Our target was a transglycosylase SLT domain-containing protein from Aspergillus. The site was a mostly helical surface, with acidic and basic side chains beside a small, glycine-rich loop.

The target sequence was: MKLSHTAILLFTIFQSSLAIPEKRADDPATIAAIKVMAHRMVKNGESYNCLAAIIDRQSGWDYEAKNPSSGAYGLFQAYPPDRMASAGGDWKTNPETQLEWGLDYIRSRHRTACAAWKTLKETGSW

The starting binder was this nanobody: QVQLQESGGGLVQAGGSLRLSCAASGNTSRISNMGWYRQAPGKEREFVAAIVSSGRTNYADSVKGRFTISRDNAKNTVYLQMNSLKPEDTAVYYCASGGGRYWGQGTQVTVSS

This is the structural model for those sequences.
Amino acid sequence: MKLSHTAILLFTIFQSSLAIPEKRADDPATIAAIKVMAHRMVKNGESYNCLAAIIDRQSGWDYEAKNPSSGAYGLFQAYPPDRMASAGGDWKTNPETQLEWGLDYIRSRHRTACAAWKTLKETGSW
Amino acid sequence: QVQLQESGGGLVQAGGSLRLSCAASGNTSRISNMGWYRQAPGKEREFVAAIVSSGRTNYADSVKGRFTISRDNAKNTVYLQMNSLKPEDTAVYYCASGGGRYWGQGTQVTVSS
């Protein structure tokens, strides 16, 4: 007689939070979470690598980075910074809102992230 | 070029409801996020609600639970359902898109007590 055993595989996959929970915007775990978020938000035919290059150049992935002279703010160094409110009022503290704004800006201004990156490399602005 | 046109404003008593519309026309393939802002007399323009391309929504704290933003992509139109209106909601309501590149002309909402 075969021994009957019911294997109940309760595999709870705890996904990392969609929001960034840590206190410091520049800590490596926070930056890694933002990179994952940005990668998920890129649509078919969009380049994560070009988007990532822009963000790295502009802020080093620090979503609270602030230019002390101009007040340019966040992942993309948006100026004036409150324009990011078009993607949500929590833009100061929510990197997902900053990413949504940046993607919308890129699509409206440059069409593609790689066109935006080329402009930034060549001219220092975008 | 994108044009945004608001409609649906008007006079309503406190506790009432209004639905605002923002119709986008022109080169709408170049925009994805749509937001609502308002400006009361003597105050700075403030964020109300936004809906992004994924359908995620975000609201100012002062309107959470009372206002709902939605989108009809076939019509290139975004709606703001405003319930339980208060006199403090009195303002000109603007829609915006394109990372702040495009703005409507505004529609007046007046909430009487």

Residues are numbered sequentially along each chain, not by an antibody scheme. Every structure and binding effect here, however plausible, was predicted rather than measured.

At the start, the binder's framework residues Tyr37 and Phe47 covered the target's Ala85 to Gly89 stretch, helped by CDR2. CDR1 reached target Asp104 and Ser108, while the backbone of Gly99 in CDR3 hydrogen-bonded to target Arg83, Trp101 and Asp104.

The first mutant combined Arg30→Trp, Val52→Trp, Asn58→Leu and Gly98→Asn, and it underperformed the starting design in silico. Binder Arg30 and Asn58 had hydrogen-bonded to the target backbone at Ser108 and Gly89, respectively. The mutant could not be placed reliably, so lost bonds and added bulk were only possible causes. The starting design remained the parent sequence, the best so far and the base for further mutations.

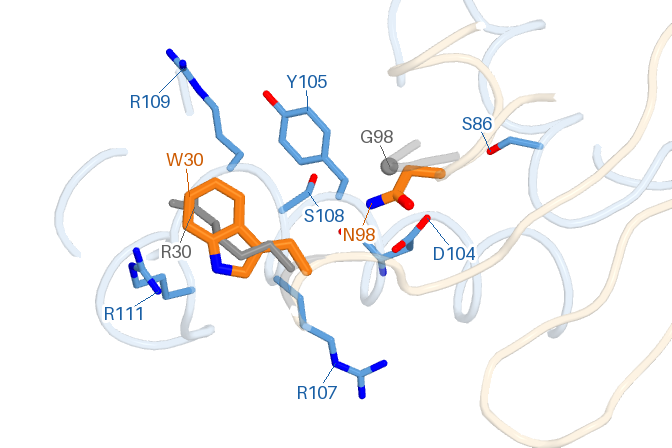
Arg30→Trp and Gly98→Asn are overlaid on the earlier pose near target Asp104, Ser108 and Arg111, with old side chains gray, new ones orange and target residues blue. Dashes in these pictures mark polar contacts in a single prediction; a bond that most other predictions lack is treated as absent in the text.

Gly100→Ala, in CDR3, outperformed the parent sequence in silico. The glycine had only grazed target Ser86, whereas alanine rested against target Arg83. Its methyl group probably supplied useful packing, although binder Tyr37 lost its hydrogen bond to the backbone of target Ala85. Ala100 was carried forward.

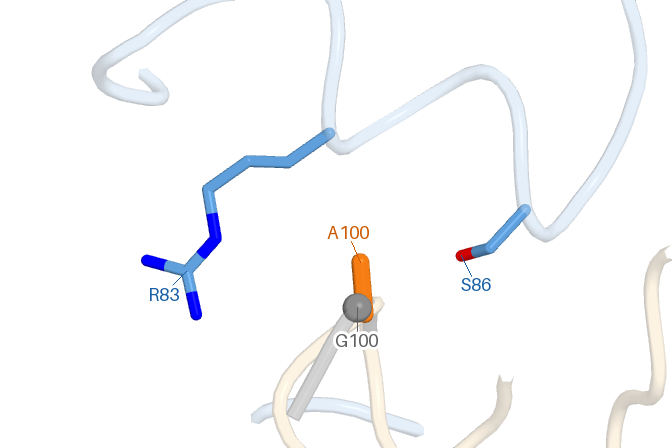
Gly100→Ala is shown with target Arg83 and Ser86.

With Arg30→Ile and Asn33→Ala, the next mutant underperformed by a wide margin in silico. These CDR1 side chains had hydrogen-bonded to the target backbone at Ser108 and Glu100, respectively. Neither replacement side chain could do that, but no dependable pose emerged to show what mattered.

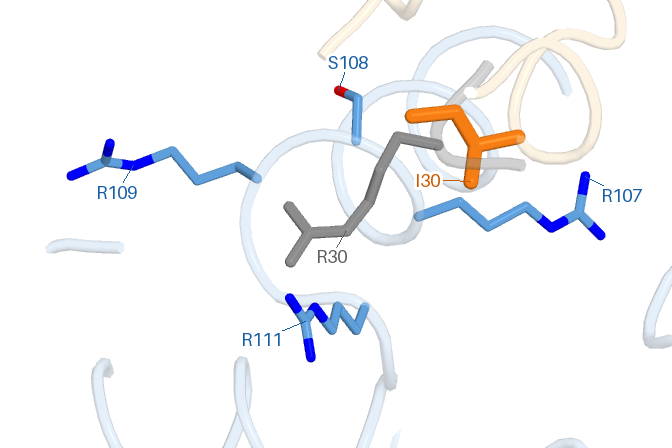
Arg30→Ile appears beside target Arg107, Ser108 and Arg111.

Arg30→Tyr, Arg56→Leu, Gly99→Arg and Arg101→Leu together underperformed heavily in silico. In the parent sequence, binder Arg56 formed salt bridges with target Glu96 and Glu100, which leucine could not replace. Arginine may also have crowded the close backbone approach at binder position 99, though the mutant's placement was uncertain.

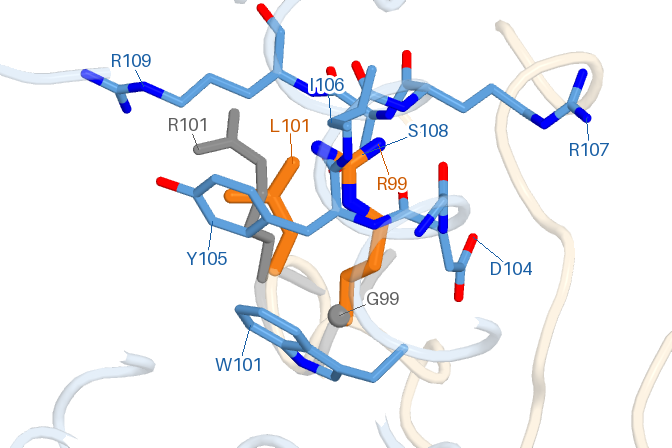
Gly99→Arg and Arg101→Leu are laid onto the earlier pose near target Trp101, Asp104 and Tyr105.

On its own, Ser32→Asn greatly underperformed the parent sequence in silico. This CDR1 serine had hydrogen-bonded to target Asp104 through both side chain and backbone. The longer amide may have fitted poorly in this version of the binder, but there was no trustworthy pose to confirm it.

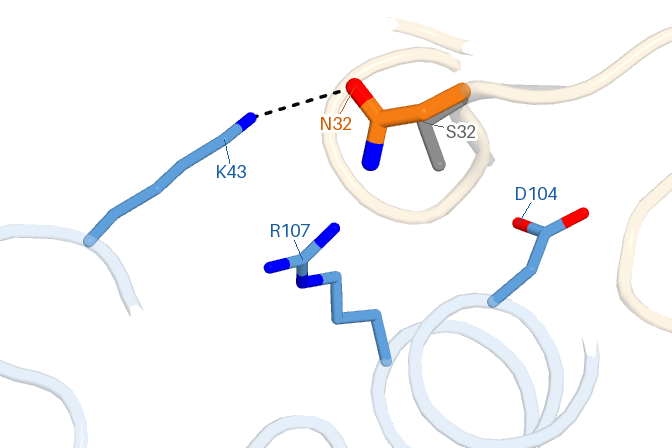
Ser32→Asn is shown with target Lys43, Asp104 and Arg107.

Pairing Asn33→Ala with Arg101→Val gave a mutant that underperformed in silico. Binder Ala33 kept a backbone hydrogen bond to target Asp104 but lost the bond to Glu100. Binder Val101 still touched target Tyr105 but left Ser108 and Arg109, and binder Arg30 also let go of Ser108. These losses may have outweighed any relief from removing a positive charge near target Arg109.

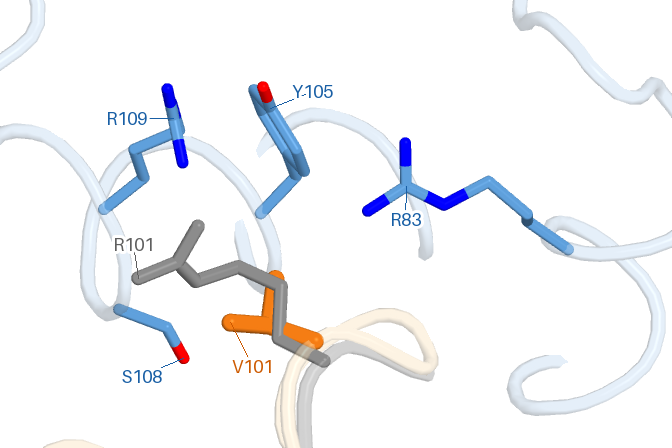
Arg101→Val appears with target Tyr105, Ser108 and Arg109.

Next came Ile31→Leu, Asn58→Leu, Gly98→Arg and Arg101→Gly, which underperformed severely in silico. Binder Asn58 had hydrogen-bonded to Gly89 and Asp90 in the target loop, a role leucine's side chain could not fill. With CDR3 also altered and the binding geometry unresolved, no single cause stood out.

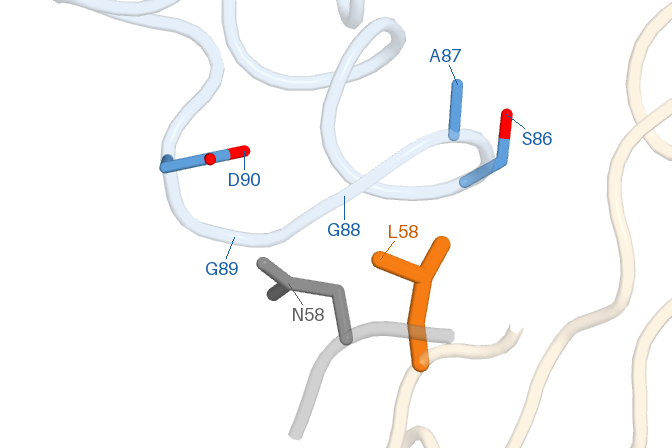
Asn58→Leu is drawn beside target Gly88, Gly89 and Asp90.

The mutant carrying Ser29→Arg, Arg30→Ile, Gly35→Ser and Arg101→Val outperformed the parent sequence in silico. CDR1 traded its bonds to target Ser108 for bonds from the backbones of Arg29 and Ile30 to target Arg107. Ile30 also lay against target Arg107 and Arg111, while binder Val101 packed on target Tyr105 and Ser108. Binder Ser35, like the glycine before it, hardly met target Ser86.

Replacing the arginines near target Arg109 and Arg111 plausibly eased charge repulsion. Elsewhere, CDR2 gained contacts along target Ala85 to Ala87, while binder Ser32 and Asn33 lost hydrogen bonds. Ile30 and Val101 had each appeared in an underperforming mutant, so the credit belonged to the combination. All four mutations entered the parent sequence.

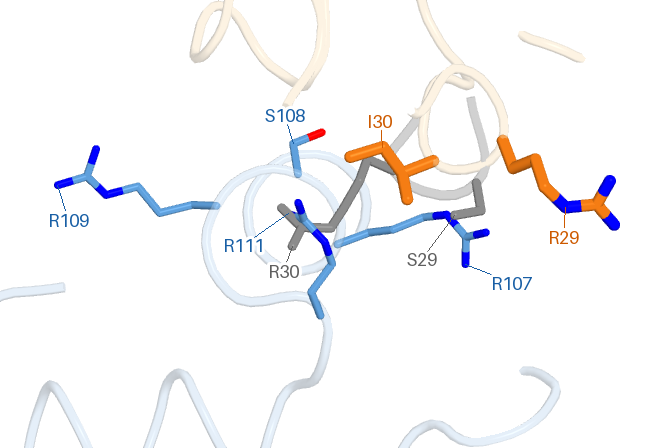
Arg30→Ile and Ser29→Arg are shown with target Arg107, Ser108 and Arg111.

Asn33→Ala alone underperformed this new parent sequence by a large margin in silico. The asparagine had only brushed target Ser86, Ala87 and Asp104, and alanine still brushed Ser86 and Asp104. The contacts did not explain so large a drop.

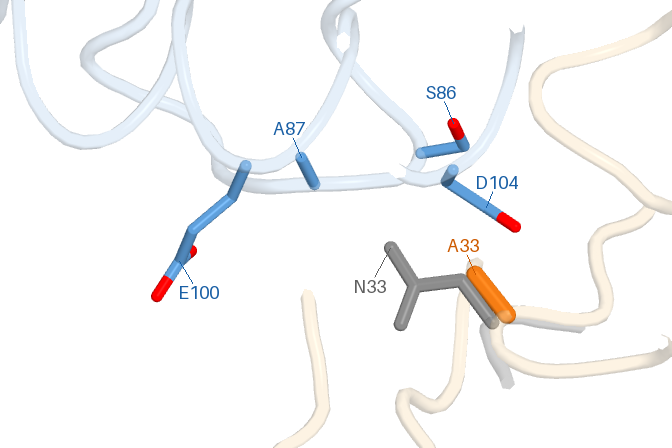
Asn33→Ala appears with target Ser86, Ala87 and Asp104.

Arg29→Ser, Ser32→Asn, Asn33→Ser and Ser35→Gly, taken together, strongly underperformed in silico. Binder position 29 lost its backbone bond to target Arg107, and position 35 lost its faint contact with target Ser86. The hydrogen bond to target Asp104 passed from binder position 32 to 33, which apparently did not compensate.

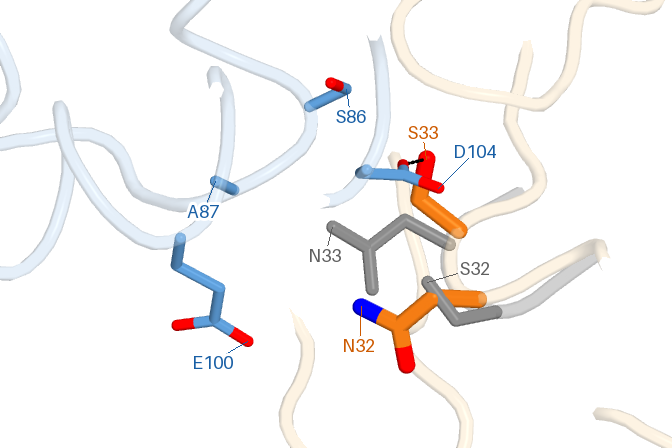
Asn33→Ser and Ser32→Asn are drawn with target Ser86, Glu100 and Asp104.

A mutant with Ser32→Lys, Asn33→Asp, Gly98→Asn and Gly99→Thr also underperformed sharply in silico. It gave up binder Ser32's hydroxyl, a partner of target Asp104, and had no convincing pose. An acid near Asp104, or a branched side chain at the closely held binder position 99, could have been unfavorable.

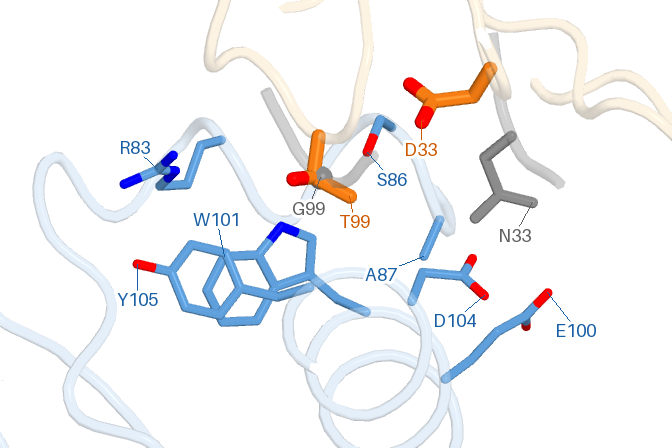
Gly99→Thr and Asn33→Asp are shown with target Arg83, Trp101 and Asp104.

Combining Ile30→Val, Arg56→Ser, Gly98→Asn and Tyr102→Ser led to severe underperformance in silico. Binder Arg56 had formed a salt bridge with target Glu100, and binder Tyr102 had packed against target Ser108 and bonded to its backbone. Serine lacked the charge for one job and probably the reach for the other, though the new contacts could not be established.

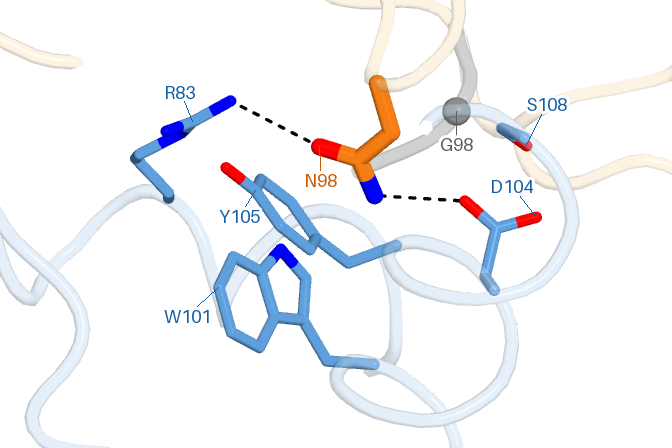
Gly98→Asn appears near target Asp104, Tyr105 and Ser108.

The set Ile30→Phe, Ser35→Ala, Ala50→Pro and Tyr102→Phe greatly underperformed in silico. Binder Phe30 kept target Arg111 but lost Arg107, and binder Phe102, lacking the hydroxyl, no longer hydrogen-bonded to target Ser108. Binder Ala35 now packed on target Ser86, while position 50 shifted from Ser86 to Gly88. The framework gained contacts, but binder Asn58 lost its hold on target Ala85, Gly88 and Gly89. The new contacts seemed a poor exchange for the old.

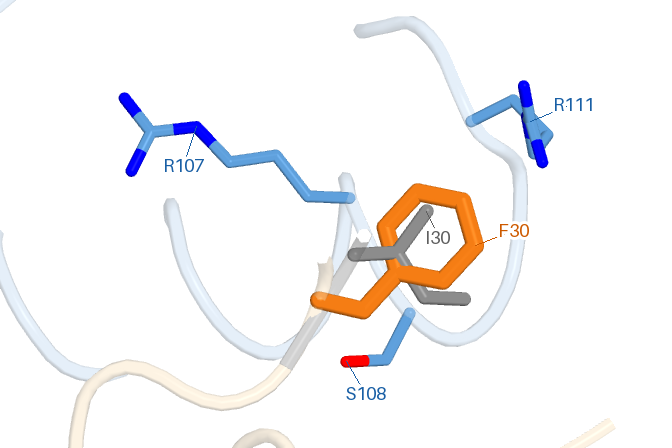
Ile30→Phe is drawn with target Arg107, Ser108 and Arg111.

When Ser32→Asn was joined by Met34→Thr, the mutant underperformed heavily in silico. Binder Ser32 had bonded to target Asp104, whereas Met34 had no lasting contact with the target. That methionine usually points into a nanobody's core, so disturbed support for CDR1 was conceivable, but the pose was too uncertain to tell.

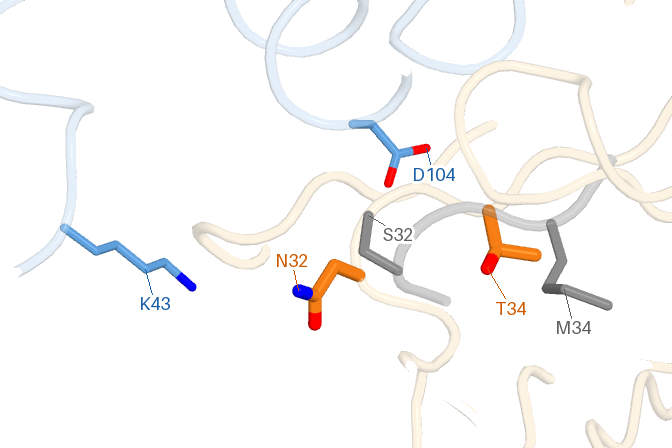
Ser32→Asn and Met34→Thr are shown with target Lys43 and Asp104.

Val52→Leu, Arg56→His, Gly98→Met and Gly99→Lys underperformed the parent sequence by a long way in silico. Binder Val52 and Arg56 had both engaged target Ala87, and histidine was unlikely to preserve the salt bridge to target Glu100. Long side chains in place of the CDR3 glycines may also have obstructed the approach, although no reliable placement was found.

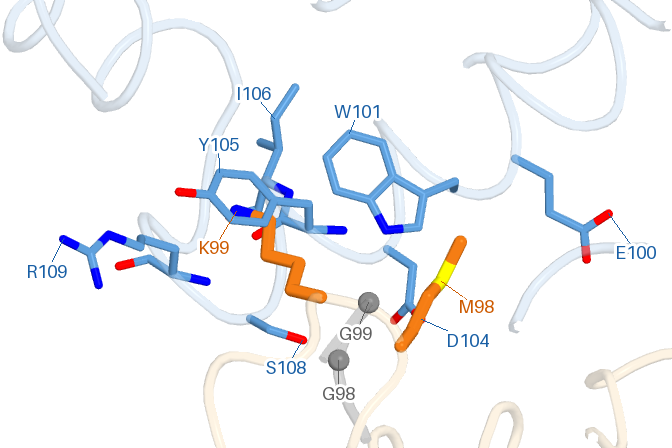
Gly99→Lys and Gly98→Met are overlaid on the earlier pose near target Trp101, Asp104 and Tyr105.

Ser32→Asn with Ser53→Arg outperformed the parent sequence in silico, and both mutations were kept. Binder Asn32 lost serine's hydrogen bond and only skimmed target Asp104, while position 53 in CDR2 made no stable target contact before or after. The contacts therefore left the gain unexplained. Asn32 had previously appeared only in underperforming mutants, which suggested that context mattered, but Arg53 was never tested alone.

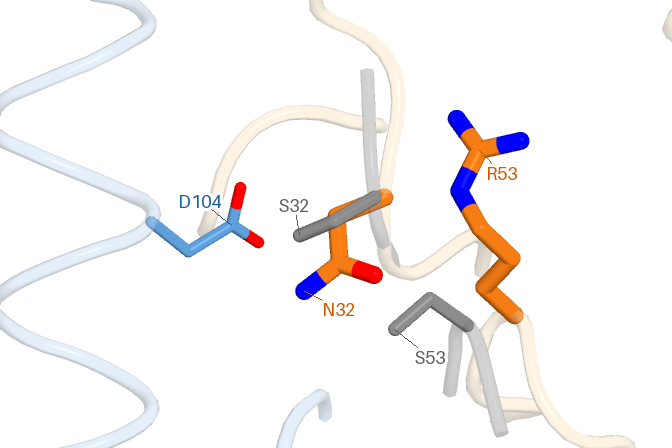
Ser32→Asn and Ser53→Arg appear with target Asp104.

That mutant was the best overall and far outperformed the starting design in silico, with a confidently predicted interface. It carried Ser29→Arg, Arg30→Ile, Ser32→Asn, Gly35→Ser, Ser53→Arg, Gly100→Ala and Arg101→Val.

Its sequence was: QVQLQESGGGLVQAGGSLRLSCAASGNTRIINNMSWYRQAPGKEREFVAAIVRSGRTNYADSVKGRFTISRDNAKNTVYLQMNSLKPEDTAVYYCASGGAVYWGQGTQVTVSS

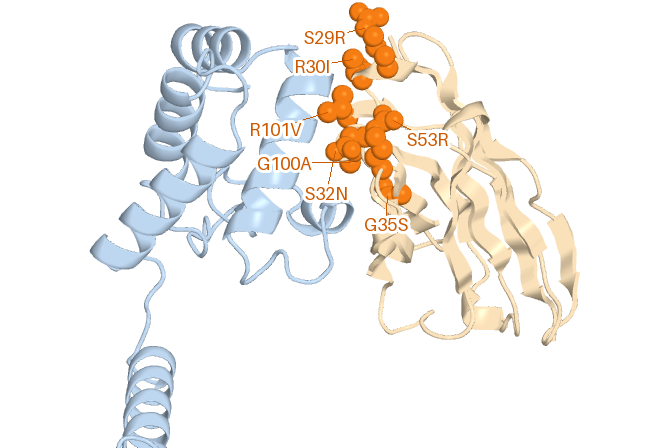
The whole final complex is shown with the target pale blue, the binder pale orange and the side chains that differ from the start as orange spheres.

So what did this target want from a binder? In CDR3, the predictions favored Gly99, with its backbone bonded to target Arg83, Trp101 and Asp104, followed by a small alanine against Arg83, the only gain traced to a single mutation. In the successful combination, branched hydrophobic residues at binder positions 30 and 101 replaced arginines facing the target's basic Arg107 to Arg111 stretch, and binder Tyr102 held the backbone of target Ser108.

In CDR2, the predictions favored a positive Arg56 opposite target Glu100 and a polar Asn58 against the target backbone at Ala85 and Gly89. Framework residues Tyr37, Arg45 and Phe47 completed the interface around target Asp82 and Ala85. Binder Asn33, which ended up bonded to the backbone of target Ser86, was worth keeping.

The predictions argued against stripping out those polar side chains or enlarging binder Gly98 and Gly99, although, apart from Asn33, these positions were only ever changed alongside others. They also favored judging mutations in context, since Ile30, Asn32 and Val101 each appeared in an underperforming mutant before ending up in the best design.